# A minibinder against bacterial riboflavin synthase

An isoleucine on a hydrophobic helix of bacterial riboflavin synthase touches all three helices of the starting 64-residue minibinder. Neighboring target loops and a short stretch of strand complete the site.

Target sequence: MFTGLVEEVGTILERDGARLVVSAGRVLEDSDLGASVAVNGACLTVVERGPGRLRFDMGPETLARTALADLAAGVTVNLERPMRLGGLVGGHLVQGHVDGVGLVVDLTRQAETARLTIEWRDQALAPLLIPQGSVAVDGVSLTVARLNARDFEIMIIPHTLAATTLGGLRKGQRVNLEMDMIGKYVQRILQVEAEPQPPRGEVSRRRAERIRGPRRADTGEGSR

Starting binder: SDKPLEDLTFDEWLADEKKENGKSFRAYEKILKKKLGKKNKKKQRKVMEKVYELVMKVFLEENQ

Predicted complex (target, then binder):
């Protein structure tokens, strides 16, 4: 679990198929083998560490479902370590499970701020983009300033421009999108309550009472 | 709130969401009012209690 408050910007040192080596300073601390790190909002597992660097092996699902497939040596990425038990929450709750890939439509500087416009590309994401709601873009916790027919706009404050990769985004660049898990759970609960229930015996009660988050690895018992 | 996420009660968590994510939270309230009825505050609260339980379950399981 992450917050979408980026701790540092790393640079891709090596990319070879599924192999990814990233420069890390602050994030290297406490990131032992098997630790999770969000890389542009995608939760990856540390498989090797060295001086100033971390290595990850990206699975086929990660390469197929995220913009991490676009990473090459010299590209910068947002890095964040997981929340700890006893830690305080900044931003919003971010799982590190990318829901889809967005396309940068525009980045326009406006004095010290910037307006970022992103097309979500997958229509299944549209109901989860809520005006004034939270969204993670390349692992950065942001507020949806405006929602349009096929894209959304974010106003990026100066600190976020300086501390993340977002100020360097270009039209046509792909970005990772993760929708707000509160929005996912509200939508799911309301959908289950609105759906007609088939006739059931006592055994079926267990299925109807189980609600799972969309990102859980558990078997989906309770979803209908 | 100055408490860690895992130490928040539902009411403390809900207050934090209203304070820190006030615009997001008002958007969710509009959805709940539209779907469940403006005056049905008990059902609206019950949905948010279930959201809280799922959030806490996911958070604790991911930090094992």
């Amino acid at each position: 679990m992450f917050t979408g408050l980026v701790e540092e910007v790393g640079t891709i040192l090596e990319r070879d198929g599924a192999r990814l080596v990233v420069s890390a300073g602050r994030v290297l601390e406490d990131s032992d083998l098997g630790a999770s790190v969000a890389v542009n909002g995608a939760c990856l597992t540390v498989v090797e560490r060295g001086p100033g660097r971390l290595r990850f092996d990206m699975g086929p699902e990660t390469l197929a479902r995220t913009a991490l497939a676009d990473l090459a040596a010299g590209v910068t990425v947002n890095l964040e370590r997981p929340m700890r038990l006893g830690g305080l929450v900044g931003g919003h709750l971010v799982q590190g499970h990318v829901d889809g890939v967005g396309l940068v439509v525009d980045l326009t500087r406006q004095a010290e701020t910037a307006r970022l416009t992103i097309e979500w590309r997958d229509q299944a994401l549209a109901p989860l983009l809520i005006p004034q709601g939270s969204v993670a873009v390349d692992g950065v916790s942001l507020t949806v300033a405006r929602l349009n027919a096929r894209d959304f706009e974010i106003m990026i404050i100066p600190h976020t421009l300086a501390a993340t990769t977002l100020g360097g985004l270009r039209k046509g660049q792909r970005v990772n999108l993760e929708m707000d898990m509160i929005g996912k759970y509200v939508q799911r609960i309301l959908q289950v309550e609105a759906e007609p229930q088939p006739p059931r015996g006592e055994v079926s009660r267990r299925r109807a009472e189980r609600i799972r988050g969309p990102r859980r690895a558990d078997t989906g018992e309770g979803s209908r | 709130s100055d408490k860690p996420l895992e130490d928040l009660t539902f009411d403390e968590w809900l207050a934090d969401e209203k304070k820190e994510n006030g615009k997001s939270f008002r958007a969710y309230e509009k959805i709940l009012k539209k779907k469940l009825g403006k005056k049905n505050k008990k059902k609206q609260r019950k949905v948010m209690e279930k959201v809280y339980e799922l959030v806490m379950k996911v958070f604790l399981e991911e930090n094992q």

However plausible, the structures and binding effects here are computed, not measured. Each mutant is made from the working design, the best binder so far, and compared with it. Replacements always refer to the binder.

## Around the target's hydrophobic helix

The first mutant is Y28→L/K50→Y. In helix 2, Y28 contacts target I130, I182 and G183 and hydrogen-bonds to D180; in helix 3, K50 lies against target I189 and forms a salt bridge with E193. The pair is predicted to diminish binding. L28 touches only target I182 and V186, and Y50 only I189. The lost polar interactions are a likely cause, though neither replacement is isolated.

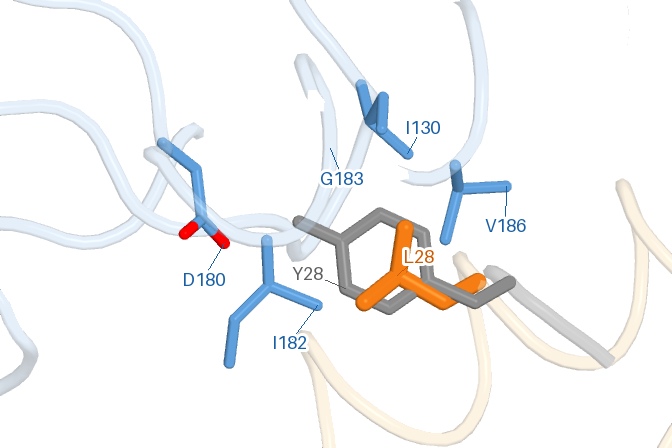
Y28→L, with the old side chain gray, the new one orange, and target I130, D180, I182, G183 and V186 blue. Each close-up shows one of several predicted models, with close polar atoms joined by dashes; the discussion ignores those that don't recur across predictions.

L54→N changes a helix 3 leucine resting on target Y185. Predicted affinity increases, and N54 enters the working design. The asparagine still meets Y185, while the binder shifts and its N63 gains a hydrogen bond to the backbone of target M83. The benefit may come from this repositioning.

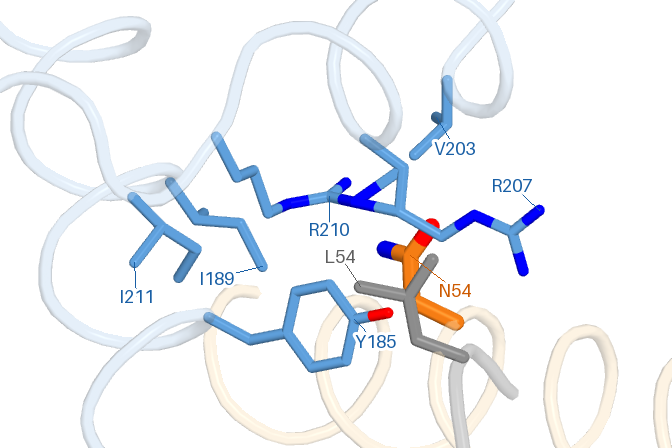
L54→N beside target Y185 and I189.

E20→I replaces a helix 1 glutamate with no lasting target contact. It is predicted to be neutral, so E20 stays. The binder moves, but I20 only grazes target G91, probably burying too little surface to matter.

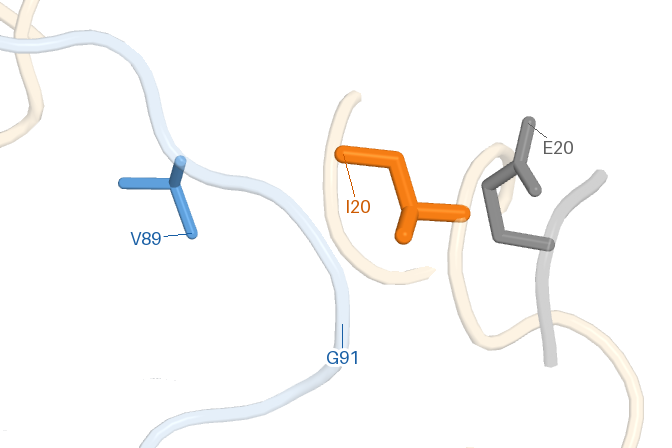
E20→I with target V89 and G91.

F25→M alters a helix 2 phenylalanine that also lacks a steady partner. The modelled interface improves, and M25 is carried forward. In an adjusted pose it reaches target I182, which a flexible hydrophobic chain may approach more easily than a rigid ring.

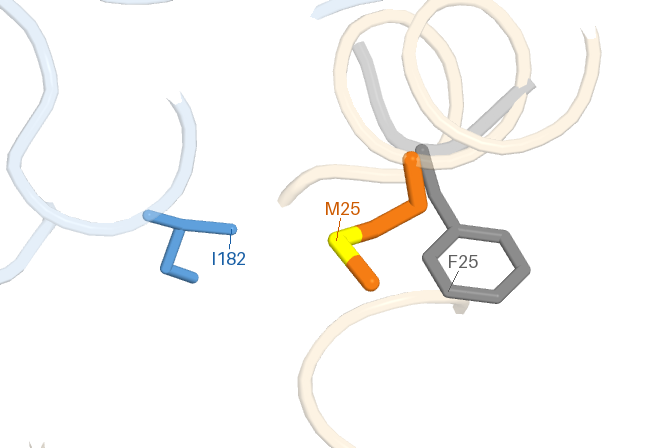
F25→M near target I182, with the old binder overlaid on the new pose.

## Helices 2 and 3

K34→S shortens a helix 2 lysine that makes no consistent target contact. Predicted affinity is essentially unchanged, and K34 remains. Although the pose shifts, serine finds no partner either, as expected outside the interface.

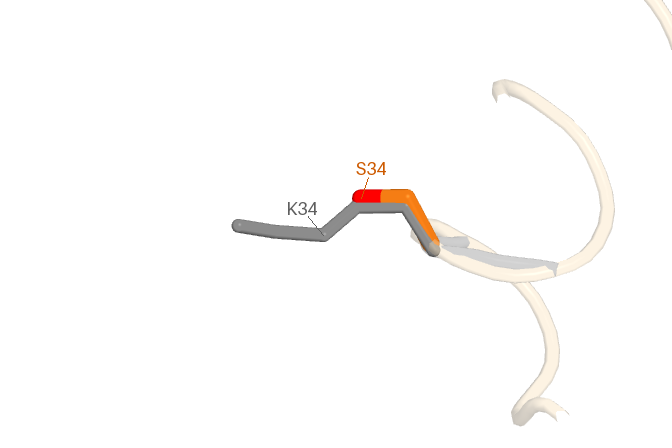
K34→S, with the old binder overlaid on the new pose and no target residue near enough to draw.

K30→W/K34→W replaces that lysine and another a turn away, likewise without a steady contact. The result is a predicted loss. W30 engages nothing on the target, and W34 merely brushes target A208. Large rings with little to bury are probably a poor trade for soluble lysines.

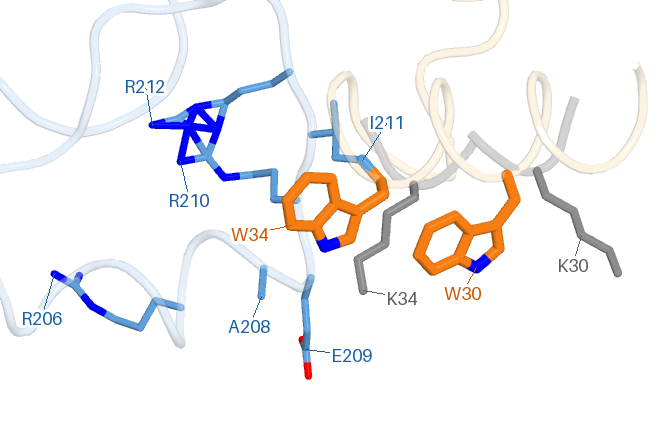
K30→W/K34→W with target R206, A208 and neighboring residues.

V47→L enlarges a helix 3 valine that sits against target I189. This is predicted to be deleterious. Leucine adds target L190, but the binder shifts, losing contacts from its M25 to target I182 and its V58 to target M1, plus the hydrogen bond from its N21 to target S134. The extra bulk may unsettle the wider fit.

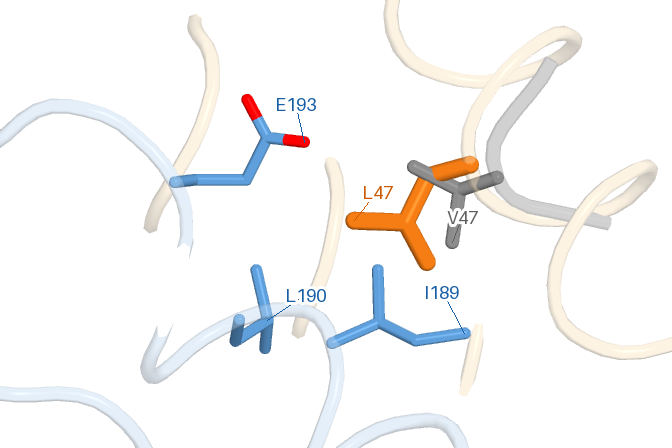
V47→L among target I189, L190 and E193.

N54→L restores leucine where asparagine touches target Y185. The reversal is predicted to be neutral, and the working design keeps N54. Leucine meets the same tyrosine. With M25 now present, asparagine's earlier advantage is not reproduced, so it is uncertain or depends on context.

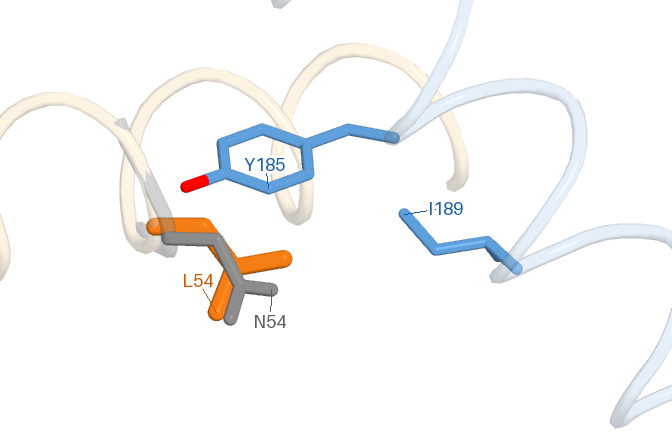
N54→L beside target Y185 and I189.

K35→H replaces a helix 2 lysine lying on target L190, near the like charge of target R206. Predicted binding holds level, and K35 stays. Histidine keeps the L190 contact. Any relief of repulsion may be offset elsewhere, where hydrogen bonds are both gained and lost.

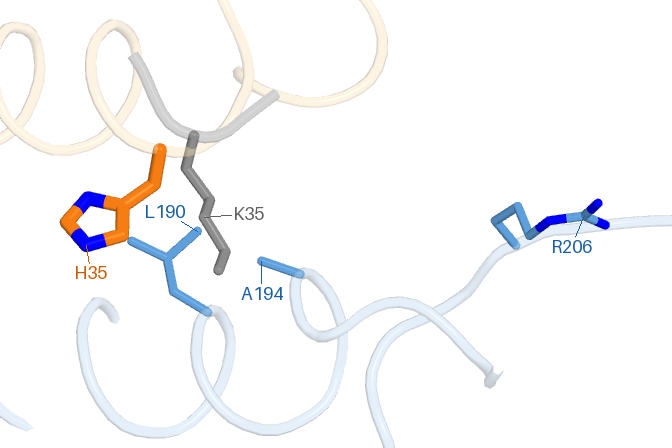
K35→H with target L190, A194 and R206.

## Along the target's loops

K3→R/A27→E changes an N-terminal loop lysine that skims target L88 and a helix 2 alanine touching target I130. Together they are predicted to boost binding, and both join the working design. Each keeps its predecessor's partner. As the pose shifts, binder F59 gains target L93 and binder E62 hydrogen-bonds to target Q95, while binder M25 leaves target I182. Better seating against the loops may explain the gain, which this mutant cannot assign to either replacement.

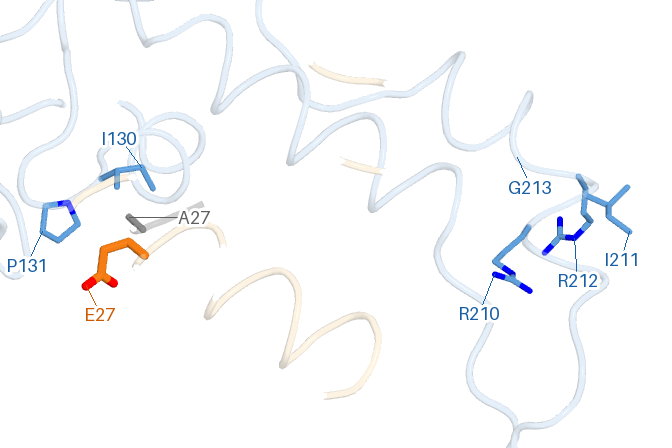
A27→E with target I130, P131 and R210 through G213.

R3→K reverts only the arginine, which lightly touches target L88. Predicted affinity decreases, so R3 is retained. Arginine evidently contributes, at least alongside E27, but lysine makes the same faint contact and the contacts do not explain the difference.

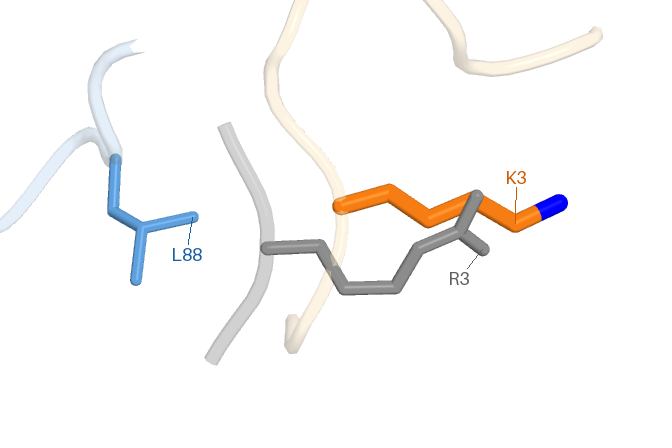
R3→K next to target L88.

L5→H replaces a loop leucine nestled against target L93. The modelled interface deteriorates. Histidine touches target V89 instead, and its polar ring is probably a poorer match for this aliphatic patch.

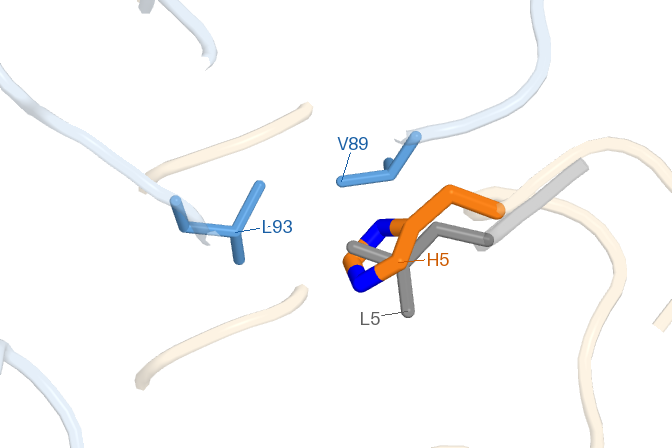
L5→H with target V89 and L93.

## The helix-to-helix face

Y28→F removes the hydroxyl from a tyrosine that contacts target I130, I182, G183 and V186 and now hydrogen-bonds to the G183 backbone. The predicted loss is large. Phenylalanine keeps most of the packing but loses the bond and V186, and binder E62 no longer bonds to target Q95. The hydroxyl likely anchors the ring, which would also fit the earlier result with leucine.

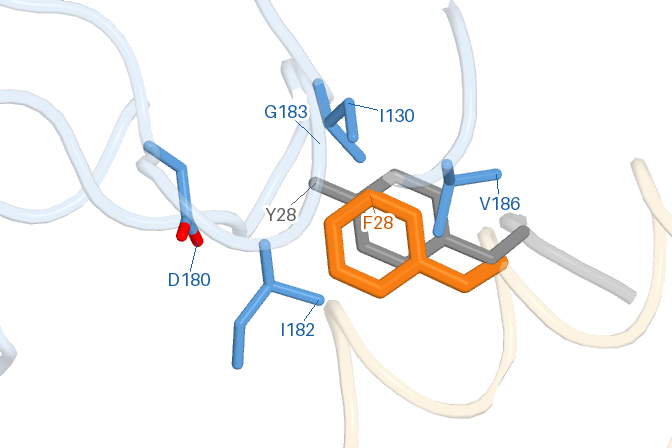
Y28→F among target I130, D180, I182, G183 and V186.

K35→M puts an uncharged chain in place of the lysine on target L190. Predicted affinity decreases sharply. Methionine still touches L190, while binder Y28 loses target V186 and binder F59 loses target L93. Since mostly uncharged histidine is tolerated, charge alone is an unlikely cause, and the local contacts offer no explanation.

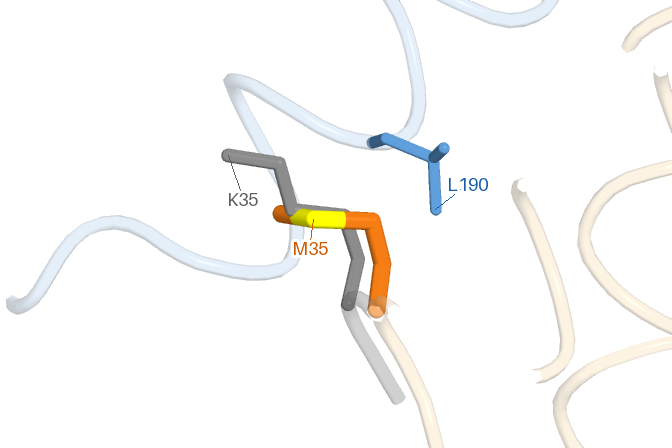
K35→M against target L190.

V47→W returns to the valine on target I189. It is predicted to be strongly deleterious. Tryptophan retains I189, and binder L36 even gains target E193 and A194. Taken with the leucine mutant, this suggests that the position suits a compact side chain, whatever contacts a larger one adds.

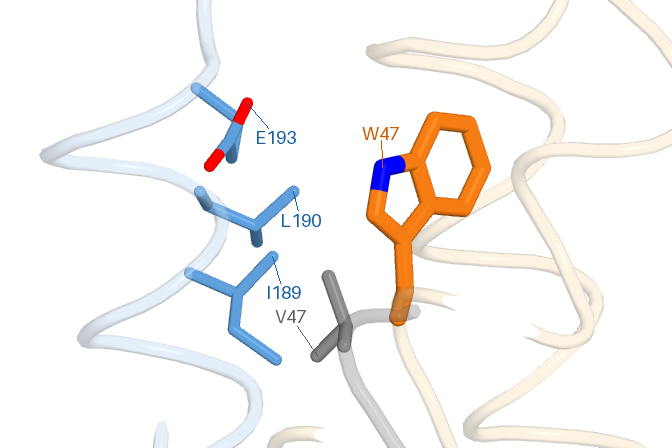
V47→W with target I189, L190 and E193.

## The binder's N-terminal loop and first helix

L5→Y/E17→L changes the leucine on target L93 and a helix 1 glutamate on target I182. The combination is predicted to diminish binding. Y5 spans target V89 and L93, and L17 keeps I182, so the contacts reveal neither a cause nor which replacement is responsible.

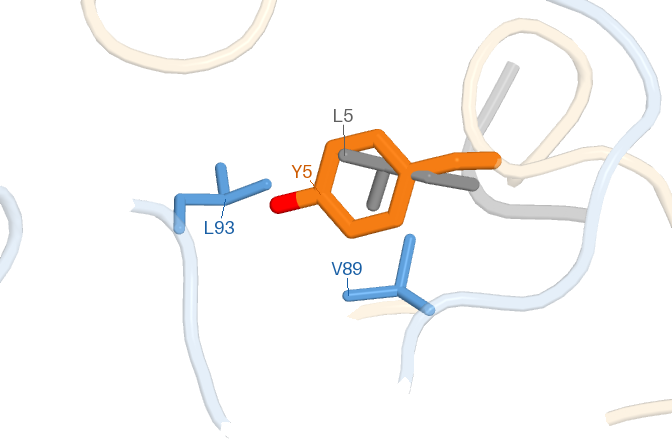
L5→Y beside target V89 and L93.

P4→Q/L5→A replaces the proline against target G86 and the leucine against target L93. The modelled interface deteriorates markedly. Neither new residue holds a contact, the binder shifts, and its E6 loses both target L85 and the hydrogen bond to the G86 backbone. Proline's rigidity, leucine's reach or both probably keep this loop seated.

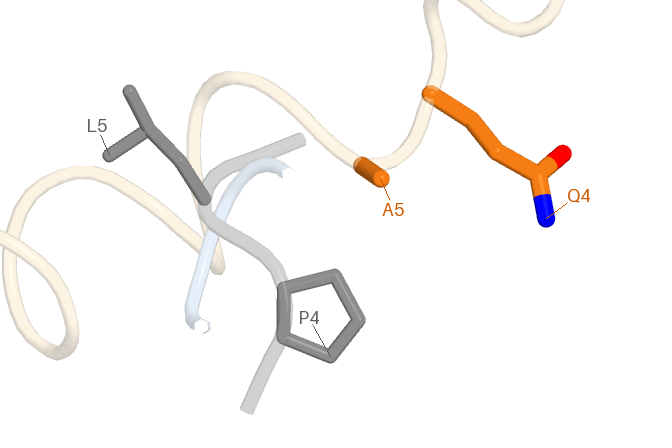
P4→Q/L5→A, with the old binder overlaid on the new pose and no target residue within drawing range.

## The whole interface

The best design overall carries K3→R/F25→M/A27→E/L54→N. It shows a large predicted gain over the start, and its interface is modelled with confidence.

Final binder: SDRPLEDLTFDEWLADEKKENGKSMREYEKILKKKLGKKNKKKQRKVMEKVYENVMKVFLEENQ

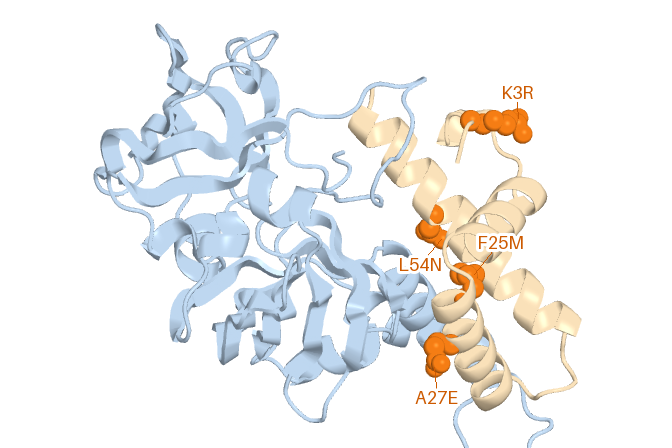
The final complex, with the target pale blue, the binder pale orange and side chains that differ from the start as orange spheres.

The predictions favor a binder that covers the target's hydrophobic helix and holds the adjacent loops. On the helix, binder Y28 supplies both a ring for packing and a hydroxyl for hydrogen bonding. Binder W13 and V51 meet target I182, binder L32, K35 and L36 gather around target L190, and compact binder V47 fits target I189, beside the salt bridge from binder K50 to target E193. At the loops, the favored binder has P4, an aliphatic L5, a backbone hydrogen bond from E6 and an aromatic F59 among the target's methionines and leucines.

At the binder's margins, the predictions prefer arginine at 3 and methionine at 25; support for N54 is mixed, and E27 has no separately demonstrated benefit. They disfavor removing the hydroxyl at 28, enlarging 47, placing methionine at 35 or histidine at 5, stripping the N-terminal loop of its contacts, and adding tryptophans where they have little target surface to cover.